# Reading a minibinder interface through its replacements

The target is centriolar satellite-associated tubulin polyglutamylase complex regulator 1 from Euteleosteomorpha, possibly a single domain of it: MCTKMNPDRFNPTLSVDEYLAETNVLFYLNDAVTQLLEHKEEYTQFGIVRYFAEYFSSVKNGNHVLFREFGYIKATAHNRASFIRVLWRCFRQIGKNGDLLAMLEYSSLLQLLCPDFPVEMVQHAARSDLA

The starting design is an 80-residue minibinder: MSRRTPDEEAEEVLDALPDGLIGRVAKRRIRARAESPEGRAMARQFDNADGGDRRLVRPRDFLRALRRWLNGEDDDADDR

Co-folded model of the target and the binder:
Amino acid sequence: MCTKMNPDRFNPTLSVDEYLAETNVLFYLNDAVTQLLEHKEEYTQFGIVRYFAEYFSSVKNGNHVLFREFGYIKATAHNRASFIRVLWRCFRQIGKNGDLLAMLEYSSLLQLLCPDFPVEMVQHAARSDLA
Amino acid sequence: MSRRTPDEEAEEVLDALPDGLIGRVAKRRIRARAESPEGRAMARQFDNADGGDRRLVRPRDFLRALRRWLNGEDDDADDR
Repeated sequence: MCTKMNPDRFNPTLSVDEYLAETNVLFYLNDAVTQLLEHKEEYTQFGIVRYFAEYFSSVKNGNHVLFREFGYIKATAHNRASFIRVLWRCFRQIGKNGDLLAMLEYSSLLQLLCPDFPVEMVQHAARSDLA
Repeated sequence: MSRRTPDEEAEEVLDALPDGLIGRVAKRRIRARAESPEGRAMARQFDNADGGDRRLVRPRDFLRALRRWLNGEDDDADDR
């Protein structure tokens, strides 16, 4: 089968296949159900339909990675990019007037957002970059 | 001194985060973590950086290194 779609660059929302491959929608559907079941007291107060709408809105905005395990953050390219963007937002506010932070301060903030973040790997990566 | 306390850092992080349903639940969990014994112990480690061999780093430089590491730069390691 030819991999080329018949529509010439008709892609304001991507083709269905591209959308499924790029968005990991099945991964996020599974996570949404898992989070609902694990935290049902927090999420079912608003109704299940609203929960799913809010969940996928958070995926779109990149806020779904807040206070999640490291394996989840690492799992998709979108999750990794979202996590960096959230960190940038937080760190820029903290370092607003050119403030600098020590490595332990970055590590502490990372563990607030991701409790099992492997902080020893952060120290290692920063050392190789600081040489 | 202009250093932030652990509680002040946590509150500044929380203020930067959105207030939707997912965000509010995350903020509650982040606050609980920051107030926990582990969170306080972690935050206190850099209060005594007077004798530490610590280098100050720009957020941009730190995040660039973190992004490279997080995106699997380990498989790009030049171990040869």

The site is mostly helical and rich in hydrophobic side chains. Binder helix 1 lies by target Q93 and I94, helix 2 runs from target Y43 to F67, and helix 3 meets target L104 and S108. A binder loop follows target L100 to A102, and helix 4 covers target F91, Y106 and F117.

All structures and outcomes here are computed, and none is confirmed by experiment. Each round makes replacements in the baseline, the best binder so far.

## Round 1: R24M

Binder R24, in helix 2, grazes target F46. Would methionine make predicted binding worse or better? Neither, so the baseline stays. M24 rests against that ring, apparently adding too little to matter.

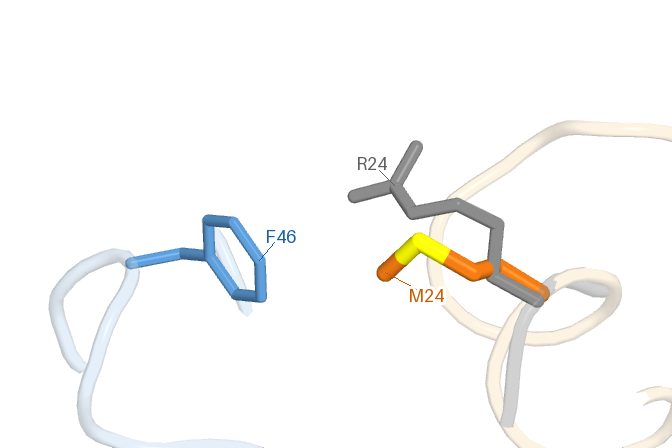
R24M beside target F46, with the old side chain gray, the new one orange and target residues blue. Each close-up shows one of several predicted models, with close polar atoms joined by dashes; some don't hold up in repeat predictions, and the text doesn't count them.

## Round 2: L21Y+L66M

Binder L21, in helix 2, contacts target Y43, F46, Y51 and E54; binder L66, in helix 4, meets target I84 and F117. With tyrosine and methionine there, would the binder lose grip? Yes, its predicted grip loosens, and the pair is dropped.

Y21 hydrogen-bonds to the backbone of target E42 and Y43, and M66 also reaches target L87, L110 and M121, but binder V25 loses target E42. The longer side chains may disturb the surrounding fit, though neither can be singled out.

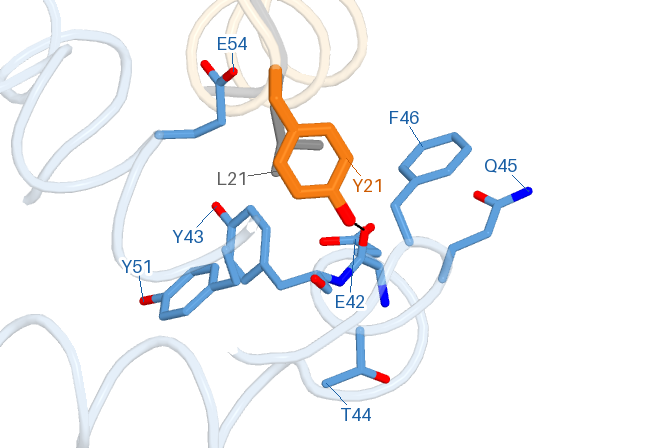
L21Y among target E42, Y43, F46, Y51 and E54.

## Round 3: V57K

Binder loop residue V57 touches target Y106 and L130, and its backbone hydrogen-bonds to target L101 and Y106. If lysine here were the only difference, would binding remain the same? Yes, roughly, in the prediction, and the baseline stands. K57 shifts toward target A126 but keeps the backbone bonds, which may explain the tolerance.

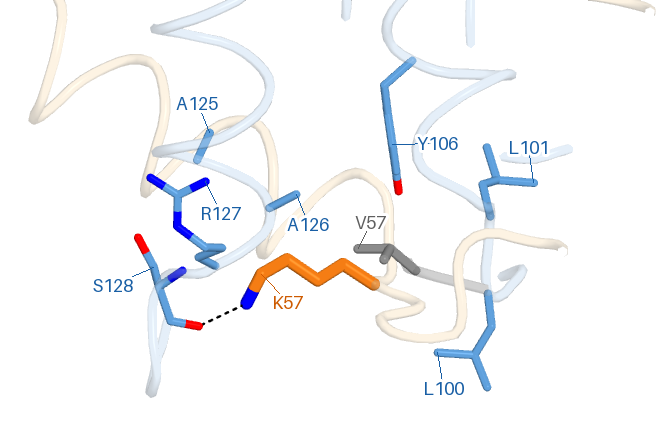
V57K with target L101, Y106 and A126.

## Round 4: R33Y

Binder R33, in helix 2, lies against target F67 and P115. Would tyrosine make binding worse or better? Better, as modelled, and R33Y joins the baseline. Y33 keeps the same partners, while binder F46 gains target S107. An aromatic ring probably suits these nonpolar phenylalanine and proline surfaces better than a flexible, charged arginine.

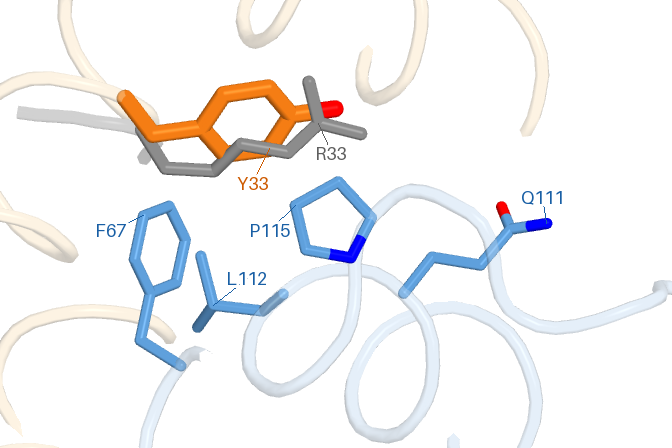
R33Y beside target F67, L112 and P115.

## Round 5: R55I+A77D

Binder loop residue R55 brushes target L101 to M103 and A126; A77, in the binder's tail, has no lasting contact. Would isoleucine and aspartate cost any grip? No, predicted grip stays about level, and neither is kept. I55 settles against target M103 and forms a backbone hydrogen bond with it, to no evident benefit. D77 remains unengaged.

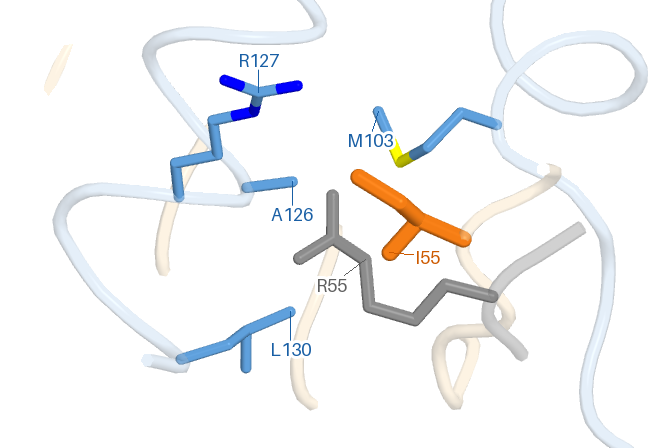
R55I near target M103, A126 and L130.

## Round 6: E12D+F62Y

Binder E12, in helix 1, skims target Q93 and I94; binder F62, in helix 4, sits among target F91, M103, Y106, L110 and A125. With aspartate and tyrosine instead, would computed binding remain the same? Yes, approximately, so the baseline holds.

D12 meets target I94, Y62 loses target L110 and A125, and binder R68 forms a salt bridge with target D129. Gains and losses may cancel.

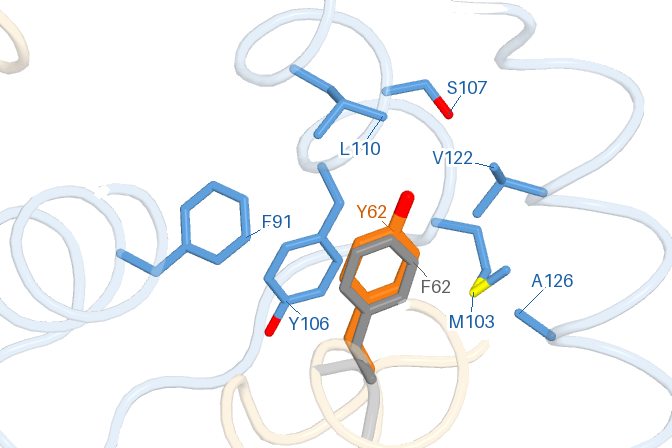
F62Y among target F91, M103, Y106 and L110.

## Round 7: R4Y+F62V

R4, in the binder's opening loop, hydrogen-bonds to the backbone of target I94 and forms a salt bridge with target E105. Binder F62 occupies its hydrophobic pocket. Would tyrosine and valine make predicted binding worse or better? Neither, and both are set aside.

Y4 finds no steady partner, and V62 retains only target Y106. The contacts do not readily explain why this costs so little.

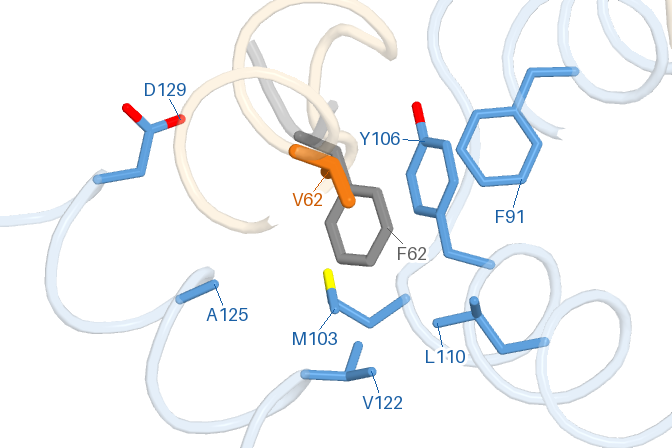
F62V with target F91, M103, Y106 and L110.

## Round 8: E9L

Binder E9, in helix 1, lightly touches target I94, E105 and S108. Would a leucine variant lose grip? No, its predicted grip tightens, and E9L is carried forward. L9 nestles against target I94. The likely gain is hydrophobic contact, perhaps helped by removing a negative charge near target E105.

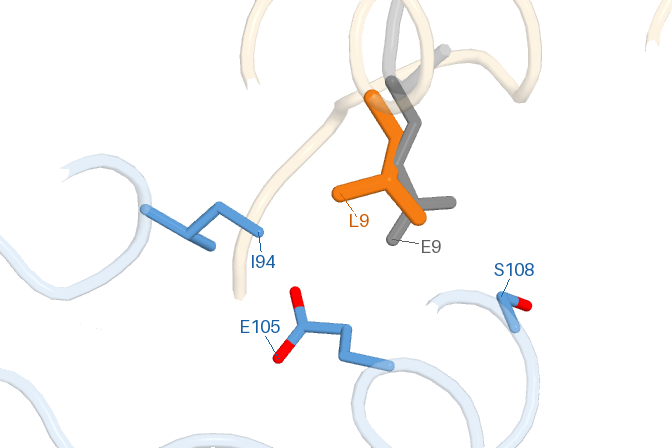
E9L beside target I94, E105 and S108.

## Round 9: W69F

Binder W69, in helix 4, contacts target F70, F117, P118 and M121. With phenylalanine alone swapped in, would binding remain the same? Yes, it is predicted to be similar, and tryptophan stays. F69 keeps those partners and adds target V122, suggesting that the smaller ring suffices.

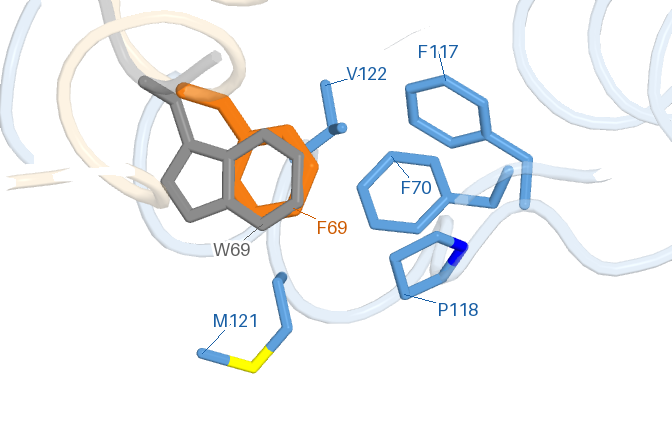
W69F among target F70, F117, P118, M121 and V122.

## Round 10: L56W

Binder loop residue L56 leans on target L100 and A102. Would tryptophan make modelled binding worse or better? Neither, leaving the baseline unchanged. W56 adds target L101, while binder L70 loses target R80. Extra bulk seems to offer little here.

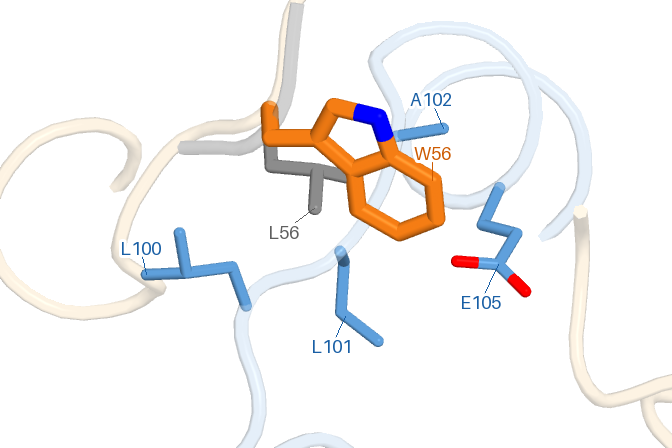
L56W alongside target L100, L101 and A102.

## Round 11: P6F+G39S

Neither binder P6, in helix 1, nor G39, in helix 3, consistently touches the target. With phenylalanine and serine there, would the binder lose grip? No, its computed grip tightens, and both enter the baseline.

F6 reaches target S108 and L112, while S39 stays out of contact. Elsewhere, binder R55 gains a backbone hydrogen bond with target M103. The ring's added coverage is a plausible cause, but the paired replacements share the credit.

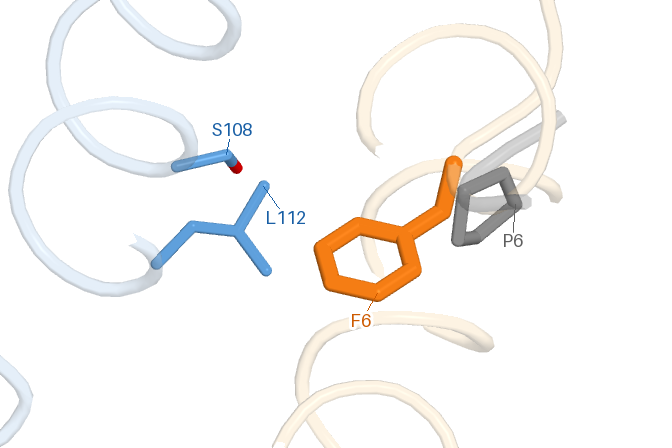
P6F beside target S108 and L112.

## Round 12: P59D+F62V

In binder helix 4, P59 touches target F91 and Y106, as does F62, which also meets target M103, L110 and V122. With aspartate and valine, would predicted binding remain the same? Yes, about the same, so neither is adopted.

D59 gains a salt bridge to target R92 and hydrogen bonds to target W88 and the backbone of D99, but sits near that aspartate's like charge. V62 contacts target F91, Y106 and A126. New polar bonds may offset repulsion and lost packing.

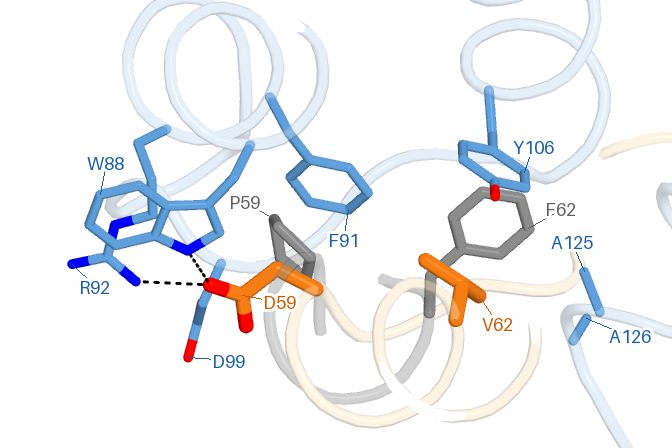
P59D+F62V with target W88, F91, R92, D99 and Y106.

## Round 13: R68K

Binder R68, in helix 4, has no stable partner on the target. Would lysine make expected binding worse or better? Neither, and arginine remains. K68 only grazes target D129, consistent with a peripheral position.

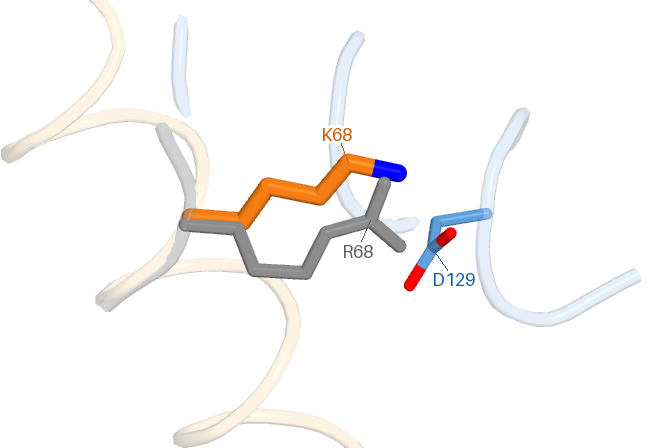
R68K near target D129.

## Round 14: D15E

Binder D15, in helix 1, brushes target Q93. Would glutamate loosen the grip? No, predicted grip is essentially unchanged, as is the baseline. E15 offers the same charge and faint contact, which is probably why.

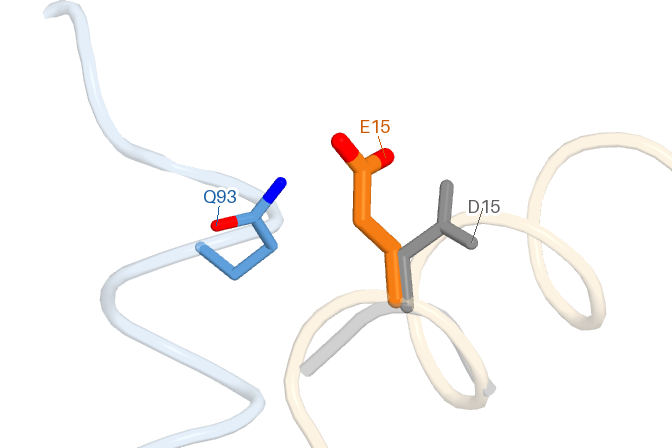
D15E near target Q93.

## Round 15: F62S+L63S

Binder F62 fills the pocket by target F91 and Y106, while its helix 4 neighbor L63 contacts target L87, W88 and F91. If both became serine, would binding remain the same? No, it is predicted to decrease, and the pair is rejected.

S62 keeps only target Y106, now with a hydrogen bond, and S63 scarcely reaches target I84 and W88. Small polar side chains probably leave this hydrophobic surface uncovered. The tolerated F62V variants hint that binder L63 matters, but no round isolates it.

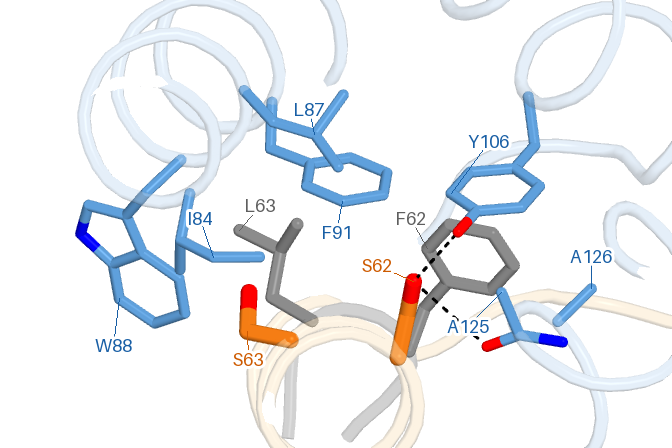
F62S+L63S with target L87, W88, F91 and Y106.

## Round 16: I30D

Binder I30, in helix 2, rests against target F67. Would aspartate make predicted binding worse or better? Far worse, so isoleucine stays. D30 still touches that ring, and binder R4 loses its bonds to target I94 and E105 as contacts shift near the binder's N-terminus. The likely cost is stripping water from a charge held against a nonpolar surface.

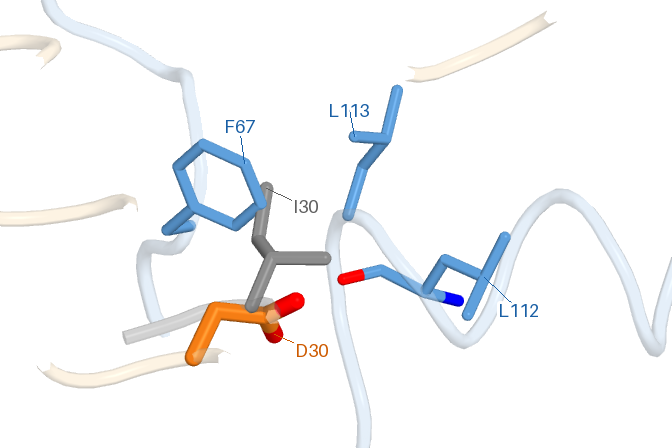
I30D beside target F67, L112 and L113.

## Round 17: E12S

Binder E12 still only skims target Q93 and I94. Would a serine variant lose grip? No, modelled grip stays much the same, and the baseline is retained. S12 touches those residues just as lightly, suggesting that this side chain contributes little.

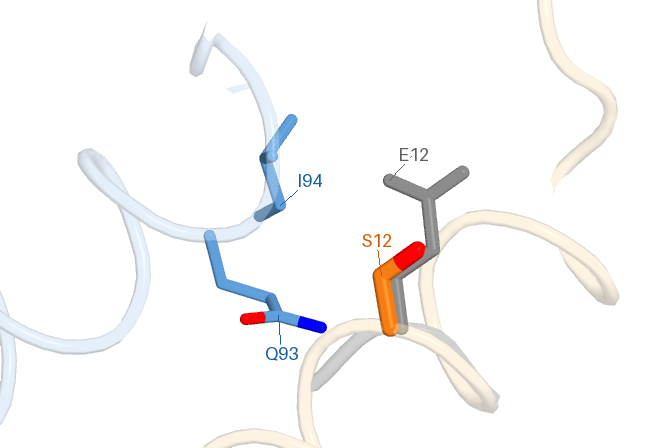
E12S near target Q93 and I94.

## The resulting design and the target's preferences

The best design, R33Y+E9L+P6F+G39S, has a confidently modelled interface and is predicted to bind far better than the start: MSRRTFDELAEEVLDALPDGLIGRVAKRRIRAYAESPESRAMARQFDNADGGDRRLVRPRDFLRALRRWLNGEDDDADDR

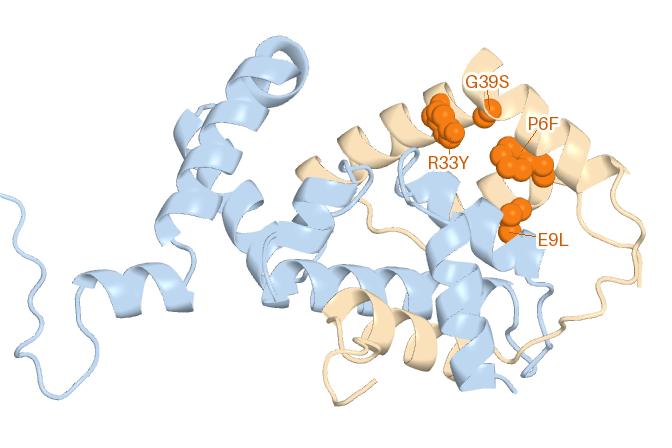
The final complex, with the target pale blue, the binder pale orange and side chains that differ from the start as orange spheres.

The predictions favor nonpolar coverage of target F67, P115 and I94: isoleucine at binder position 30, an aromatic ring at 33 and leucine at 9. They also favor binder F6 over target S108 and L112, though it is tested only alongside binder S39.

In binder helix 4, hydrophobic residues at 62, 63, 66 and 69 carry the modelled interface. Position 69 accepts either ring tried, and 62 accepts tyrosine or valine in paired replacements. The binder loop at 55 to 57 makes backbone hydrogen bonds and tolerates varied side chains, while the replacements at 12, 15 and 68 offer little.

Above all, the predictions argue against aspartate at binder position 30. They also disfavor serines at both 62 and 63, and the L21Y+L66M pair despite its added contacts.